The target is Pcc1, a small subunit of the KEOPS complex. Its binding site combines an acidic, glycine-containing loop, the helix that follows it, and a stretch of strand that leads into a second loop.

Target sequence: MDQSAREVLLYGDDRMAVTSTNDSAATTTAVVTIRIPCGADGDLVTDAEERLSRVKDVNSVTIDKLHSIDPNLSATVITIEITLHWTATMTDEEISDRLAEVSGLESVQWAE

Starting binder sequence: PSPAARRRMRYLRRLRRELRLFHRRAIHSVRRLGTGGNPELSEAAVTASFNVLLDEIERELAELAQ

Folding the sequences together gives this model.
Amino acid sequence: MDQSAREVLLYGDDRMAVTSTNDSAATTTAVVTIRIPCGADGDLVTDAEERLSRVKDVNSVTIDKLHSIDPNLSATVITIEITLHWTATMTDEEISDRLAEVSGLESVQWAE
Amino acid sequence: PSPAARRRMRYLRRLRRELRLFHRRAIHSVRRLGTGGNPELSEAAVTASFNVLLDEIERELAELAQ
């Protein structure tokens, strides 16, 4: 209760995009292209989220934006902007290795 | 139509049904996440993309039915 006045101000004004502290160890923001086969479980974005969330050392996945939907006879390819929250700090090589295991992932473009 | 043509027609009807489902779910995804101002993600543009594939299926079904 002692530091309340300052912390209340902080709680009141630092809420948005820049309040993310670096306490999560690491986050990765990227634009990814994922191939979802026809006949797969239905919601395209949910299927992509599930595939990404199965990656080793991923704590959670946020789907930030849909960039494109490109259907074809064998699959639908979607391009989405995502944020991966890792359980630990990751090197670029470790991130690439983890993403190489994602079924259907065709490309990754790093946002930053 | 020959037995092979009938098997192909059944397959194409199943594929058509699956594409219509994916089309509805793609529209749902666009409504949920928004287009971000990308005109290619409008419902009309997404529908046009699926219709290209559905039209190909309809053409083959028509040929097989002759």

The binder has 66 residues and forms two helices joined by a loop. Its first helix lies against target residues including Cys38, Leu44, Val45 and Ile69, its loop follows the target strand around His67, and its second helix covers target Pro71 to Leu73. All structures and binding outcomes described here come from computation, and none has been measured. Each mutant is made from, and compared with, the best design so far, called the incumbent.

## Mutant 1: F22S

Binder Phe22, in the first helix, rests against target Ile36, Pro37, Cys38 and Leu44. Replacing it with serine is expected to help greatly, and the mutant becomes the incumbent. Ser22 only grazes target Cys38, Gly39 and Thr76. Since less contact gives a better result, the ring probably crowds this surface and keeps the helix from settling.

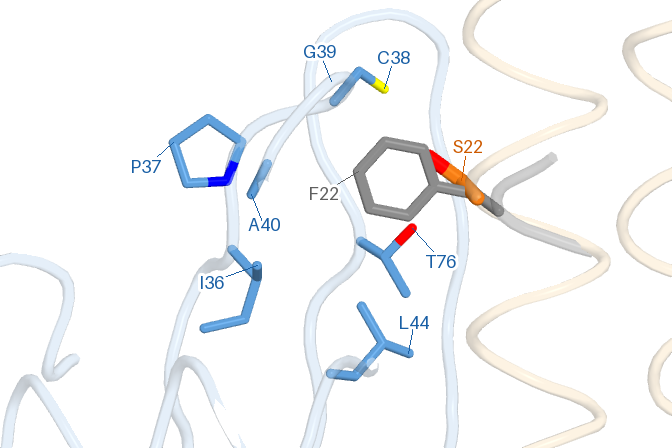
F22S near target Ile36, Pro37, Cys38 and Leu44, with the old side chain in gray, the new one in orange and target residues in blue. These views use one predicted model apiece and draw its polar contacts as dashes; the description keeps to bonds found in a majority of the models.

## Mutant 2: S29W

In the incumbent, Ser29 of the first helix hydrogen-bonds to the backbone of target Leu44. Tryptophan here is expected to hurt, so serine stays. Trp29 reaches target Ala48, Ile63, Leu66 and Ile78, but the binder shifts and its Arg25 loses backbone hydrogen bonds to target Ala40 and Gly42. The indole apparently fits only by displacing the helix.

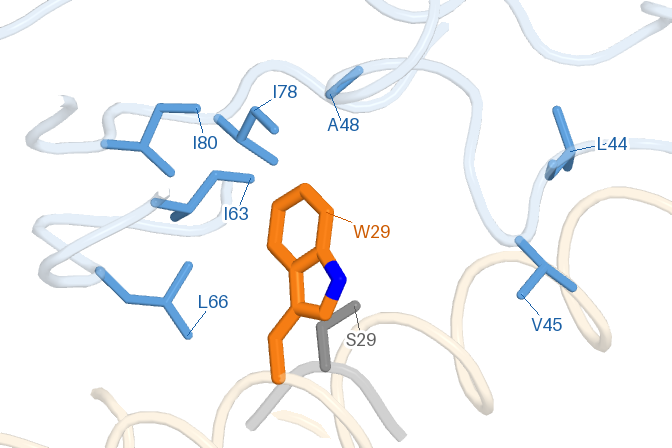
S29W with target Leu44, Ala48, Ile63, Leu66 and Ile78.

## Mutant 3: L15K

Leu15, earlier in the binder's first helix, makes only marginal contact with target Leu73. The change to lysine is expected to help and is carried forward. Lys15 hydrogen-bonds to the backbone of Leu73, although binder Leu53 loses its contact with that residue. A long side chain ending in a hydrogen-bond donor seems to suit this target loop.

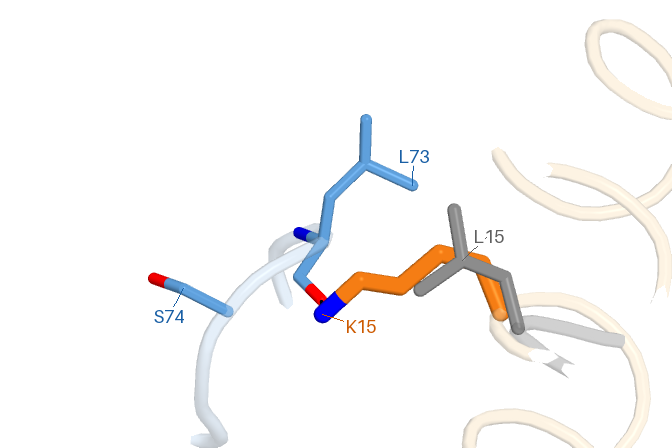
L15K beside target Leu73 and Ser74.

## Mutant 4: F50V

Binder Phe50, in the second helix, lies against target Pro71. Valine is expected to hurt badly, and the incumbent stands. Val50 still touches Pro71, but binder Ser49 no longer does, and binder Leu41 and Arg25 lose contacts with target Ile69 and Gly42, respectively. Aromatic rings pair well with proline, and valine may be too small to brace the interface in the same way.

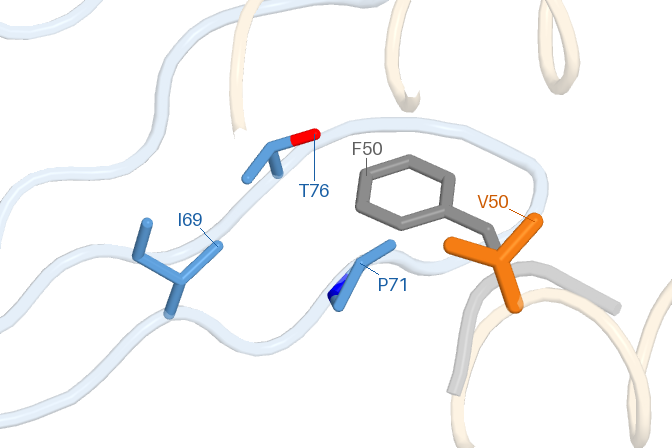
F50V with target Ile69, Pro71 and Thr76.

## Mutant 5: H28A

His28, in the binder's first helix, brushes target Asp43. Trimming it to alanine is expected to help, giving a new incumbent. Ala28 sits against Asp43, while binder Arg25 gains contact with target Leu44, binder Ser29 bonds to the backbone of target Val45, and binder Arg32 forms a salt bridge with target Glu49. The small, helix-favoring residue probably allows a closer approach.

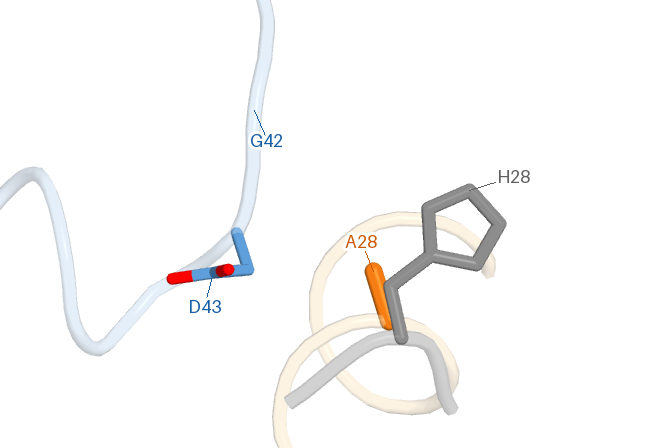
H28A next to target Gly42 and Asp43.

## Mutant 6: S29Y/R32N/L53Y

Binder Ser29 bonds to the backbone of target Leu44 and Val45. A turn later, binder Arg32 pairs with target Asp43 and Glu49 and bonds to Thr46, while Leu53 in the second helix touches target Pro71 and Asn72. Together the three mutations are expected to hurt severely, and none is kept.

Tyr29 meets target Val45 and Leu66, which binder Leu33 loses. Asn32 has no lasting contact, and Tyr53 adds target Leu73. Crowding and lost charge pairing are both plausible causes, but their effects cannot be separated.

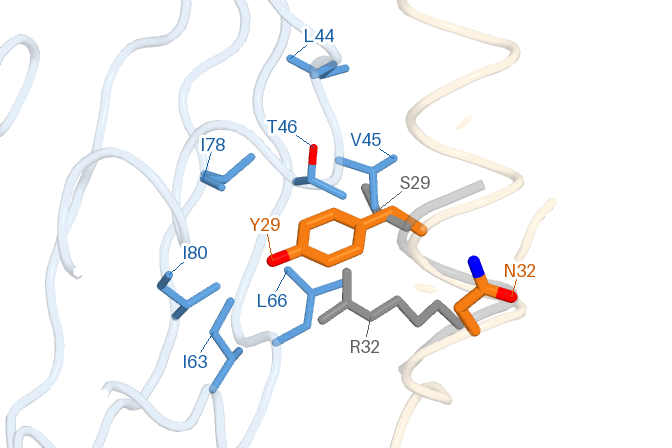
S29Y/R32N with target Leu44, Val45, Thr46 and Leu66.

## Mutant 7: S29F

Here binder Ser29, with its bonds to the backbone of target Leu44 and Val45, is changed alone. Phenylalanine is expected to hurt greatly and is set aside. The ring contacts target Leu44, Val45, Leu66 and Ile78 but cannot replace the hydroxyl, and binder Arg32 and Asn38 lose hydrogen bonds to target Thr46 and His67, respectively. As with tryptophan, bulk seems to disrupt the surrounding polar contacts.

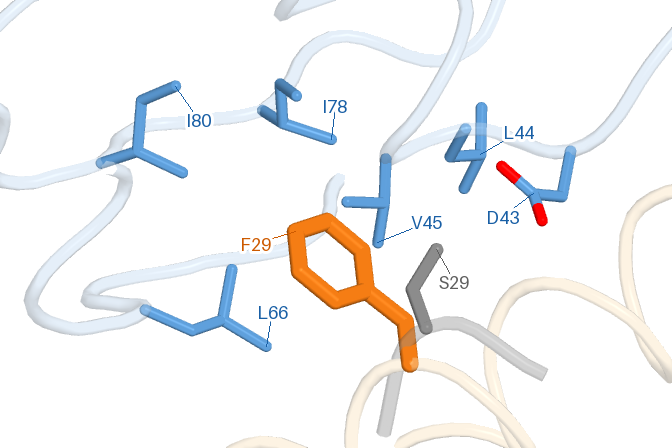
S29F among target Leu44, Val45, Leu66 and Ile78.

## Mutant 8: L21V

Binder Leu21, in the first helix, touches target Cys38. Valine is expected to make little difference, so the incumbent remains. Val21 has no persistent target contact. Binder Ile57 gains target Leu73, while the hydrogen bond to target Val45 and the salt bridge to target Glu49 disappear. The leucine contact appears to contribute little.

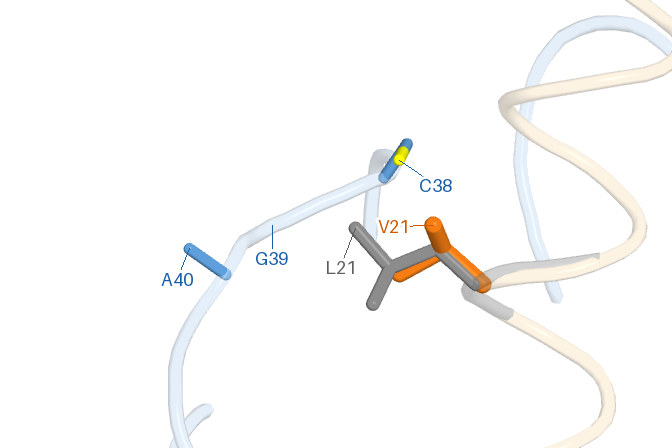
L21V near target Cys38, Gly39 and Ala40.

## Mutant 9: L21T

The same binder leucine, against target Cys38, now becomes threonine. This is expected neither to help nor to hurt, and it is not adopted. Thr21 also lacks a stable contact, which suggests a peripheral position that tolerates smaller residues, polar or not.

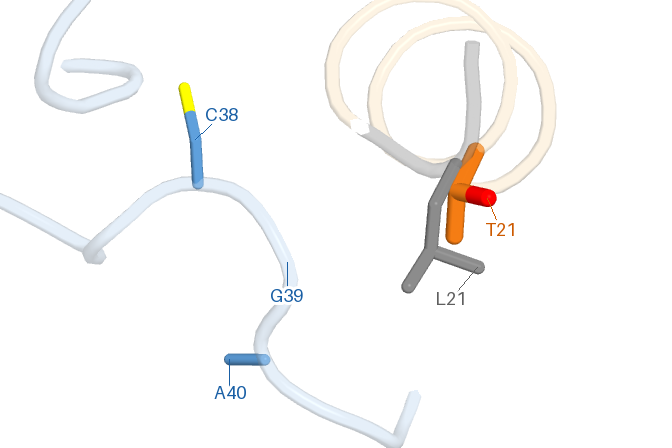
L21T near target Cys38, Gly39 and Ala40.

## Mutant 10: L21V/S29T/L33M

Along the binder's first helix, Leu21 touches target Cys38, Ser29 bonds to the backbone of target Leu44 and Val45, and Leu33 covers target Val45 and Leu66. The combination is expected to help, and all three mutations enter the incumbent.

Val21 touches Cys38 in this setting. Thr29 keeps only the Leu44 bond but adds packing against target Leu44 and Ile69, and Met33 extends its predecessor's contacts to target Lys65. Since L21V alone is neutral, the gain plausibly comes from threonine's extra methyl group, methionine's flexible reach, or both.

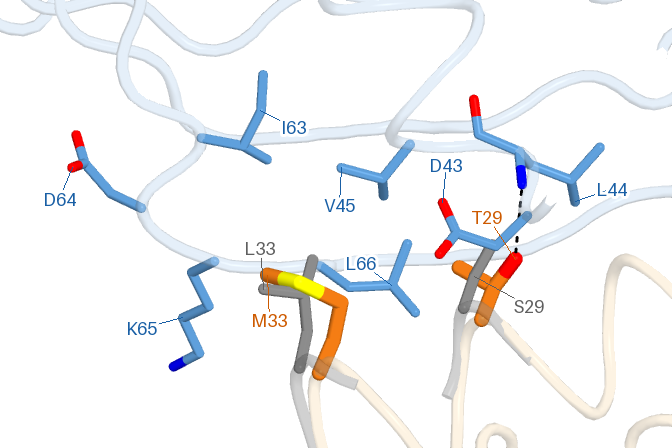
S29T/L33M with target Leu44, Val45, Lys65 and Leu66.

## Mutant 11: G36E

Gly36, in the binder loop, scarcely reaches target Lys65. With glutamate, predicted binding is essentially unchanged, and glycine is retained. Glu36 lies along Lys65 and forms a salt bridge with it, and binder Met33 gains target Ile63, but binder Asn38 loses its bond to target His67. These changes may cancel, and a salt bridge exposed to water often adds little.

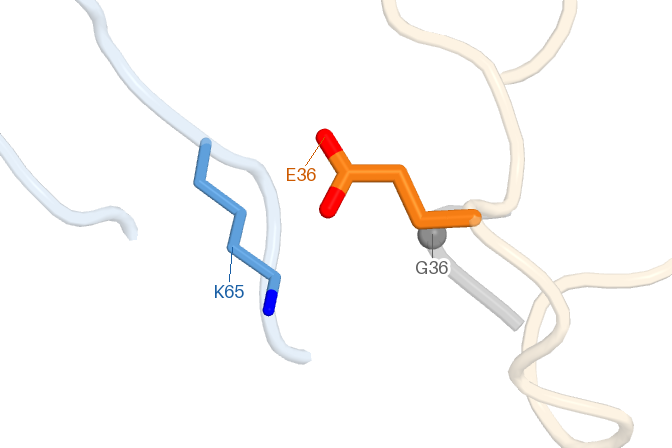
G36E beside target Lys65.

## Mutant 12: S49E

Binder Ser49, in the second helix, contacts target Pro71. Glutamate is expected to be neutral and is not carried forward. Glu49 keeps the proline contact while approaching the like charge of target Asp70. Surrounding water may soften that repulsion.

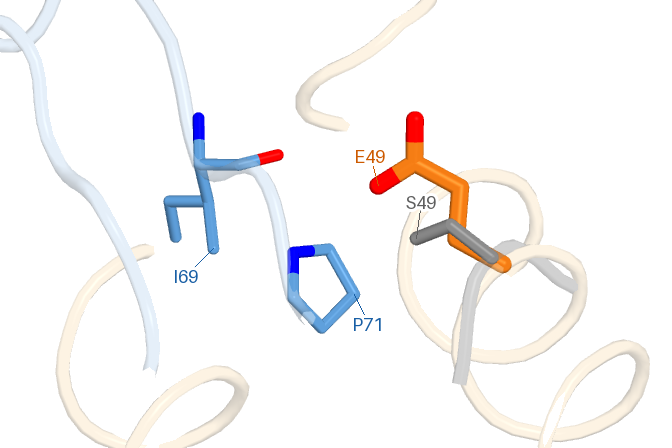
S49E with target Ile69 and Pro71.

## Mutant 13: A26V

Ala26, in the binder's first helix, sits against target Ile69. Enlarging it to valine is expected to hurt greatly, so alanine stays. Val26 touches target Leu44 as well as Ile69, but binder Thr29 loses its packing against both, and binder Val21 leaves target Cys38. The space seems too tight for a branched side chain.

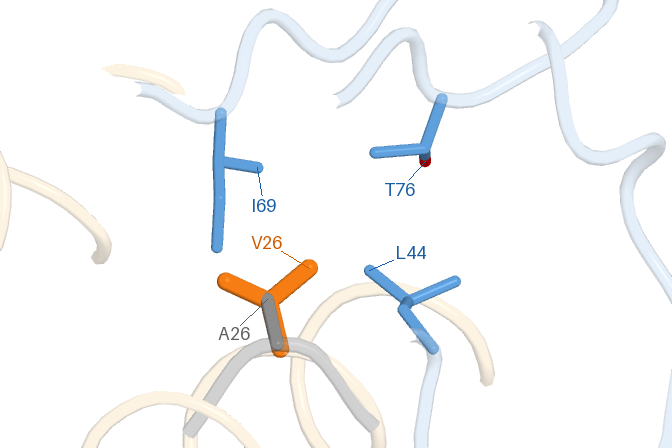
A26V with target Leu44, Ile69 and Thr76.

## Mutant 14: V21M/R25H/L41W

Binder Val21 touches target Cys38. Binder Arg25 bonds to the backbone of target Ala40 and Gly42, lies against Leu44 and pairs with Asp47, while Leu41 in the binder loop covers target Leu66, His67 and Ser68. This triple mutant is expected to hurt badly and is dropped.

Met21 moves to target Gly39. His25 keeps both backbone bonds but loses Leu44 and Asp47, Trp41 loses Leu66, and binder Asn38 no longer bonds to His67. The fit appears to loosen in several places, and no single mutation can be blamed.

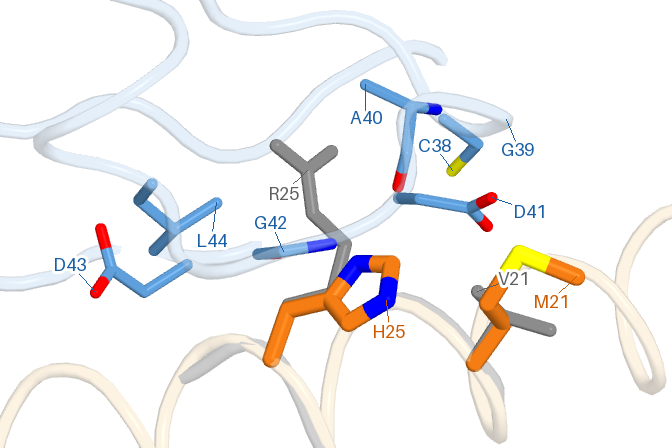
V21M/R25H along target Cys38 to Leu44.

## Mutant 15: M33F

Binder Met33 spans target Val45, Lys65 and Leu66. Phenylalanine in its place is expected to hurt, leaving the incumbent unchanged. Phe33 exchanges Lys65 for target Ile63, while binder Arg25 loses its salt bridge and binder Val21 and Thr29 lose packing. A rigid ring probably adapts less well to this patch than a flexible chain.

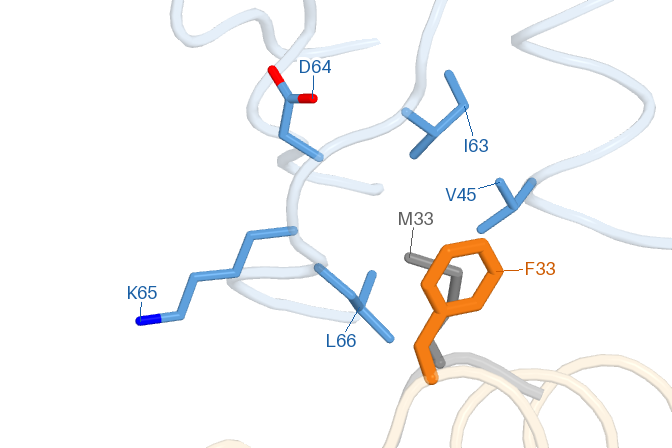
M33F with target Val45, Ile63, Lys65 and Leu66.

## Mutant 16: M33Q

Glutamine now replaces binder Met33 over target Val45, Lys65 and Leu66. It too is expected to hurt, and methionine is kept. Gln33 holds only Val45 and Leu66, and contacts from binder Val21, Thr29 and Arg32 are lost. The two side chains are similar in length, so the polar amide is the likely mismatch on this largely nonpolar surface.

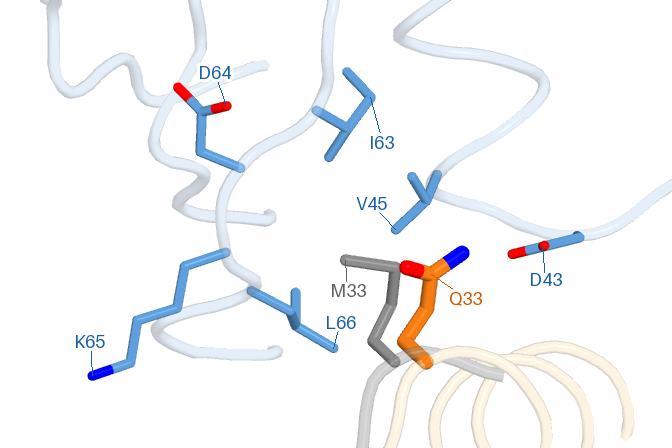
M33Q with target Asp43, Val45, Lys65 and Leu66.

## Mutant 17: R25Q

Binder Arg25 engages the backbone of target Ala40 and Gly42, along with target Leu44 and Asp47. Glutamine is expected to leave binding about the same, and arginine remains. Gln25 preserves the Ala40 hydrogen bond and the Leu44 packing but gives up the rest. The positive charge therefore seems dispensable despite the acidic surroundings.

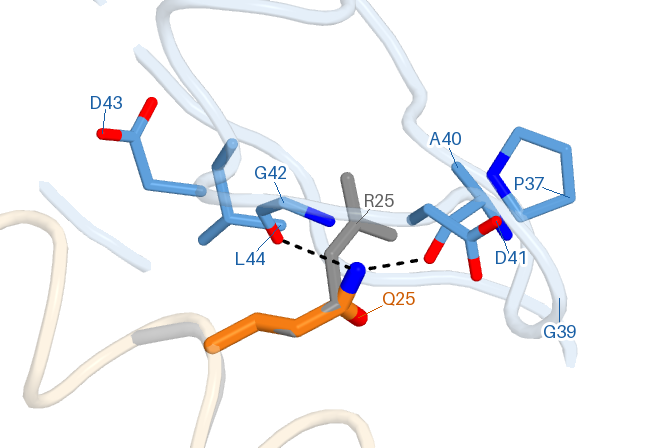
R25Q with target Ala40, Gly42 and Leu44.

## Mutant 18: Y11I/N38R/F50V

In the binder, Tyr11 of the first helix grazes target Leu73, Asn38 of the loop bonds to the backbone of target His67, and Phe50 rests on target Pro71. Changing all three is expected to hurt severely, and the incumbent holds.

Ile11 makes no lasting contact, Arg38 keeps the backbone bond, and Val50 still meets Pro71. However, binder Ser49 and Leu53 both leave that proline, and binder Lys15 loses its bond to Leu73. F50V is very damaging alone and could account for the result, though the other mutations may contribute.

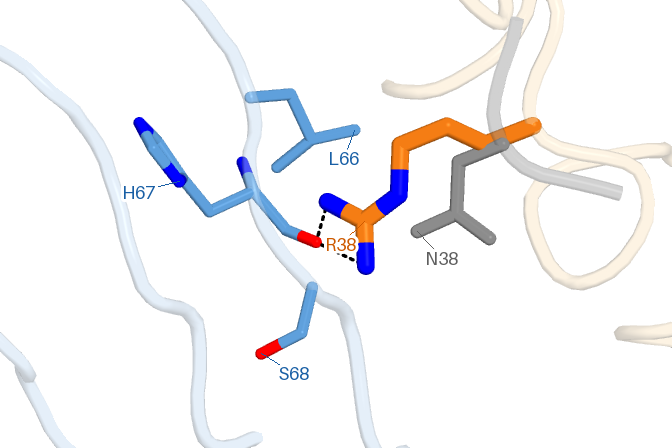
N38R beside target Leu66, His67 and Ser68.

## Mutant 19: N38D

Binder Asn38, bonded to the backbone of target His67, becomes aspartate. No appreciable change is expected, and the mutation is not kept. Asp38 only skims His67, while binder Met33 gains target Ile63. Either the hydrogen bond is worth little or the added packing offsets its loss.

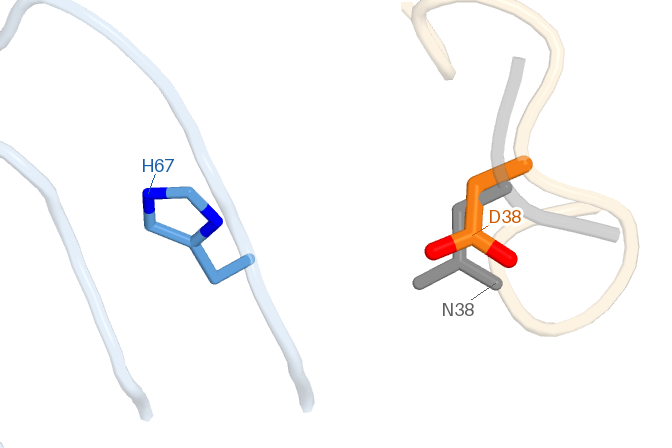
N38D beside target His67.

## The final design and what the predictions favor

The best design is mutant 10, which carries L15K/L21V/F22S/H28A/S29T/L33M relative to the start. It is predicted to bind far better than the starting binder, and its interface is modelled with confidence.

Final binder sequence: PSPAARRRMRYLRRKRRELRVSHRRAIATVRRMGTGGNPELSEAAVTASFNVLLDEIERELAELAQ

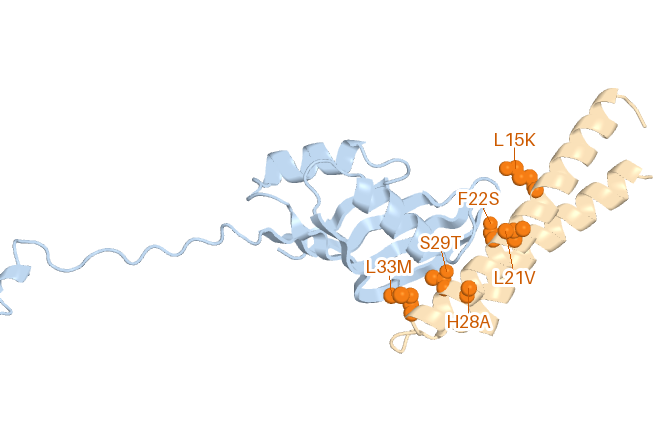
The final complex, with the target in pale blue, the binder in pale orange and side chains that differ from the start as orange spheres.

The predictions favor a first helix with small side chains where it approaches Pcc1: serine at binder position 22, alanine at 26 and 28, and serine or threonine at 29 to hydrogen-bond with the backbone of target Leu44. Longer residues flank this center. Binder Lys15 reaches the backbone of target Leu73, binder Arg32 meets target Asp43 and Thr46, and a flexible nonpolar residue such as methionine at 33 covers target Val45 and Leu66. Binder position 25 accepts arginine or glutamine, both of which bond to the target loop and touch Leu44. Binder Leu41 lies along the target strand, although neither it nor Arg32 is varied alone. On the second helix, the predictions strongly favor keeping Phe50 against target Pro71.

The single mutations tried at binder positions 21, 36, 38 and 49 matter little. The changes to avoid are aromatic rings at 22, 29 or 33, valine at 26, a polar amide at 33 and shrinking Phe50 to valine. Added local contact is not expected to help when it comes at the expense of the neighboring residues' fit.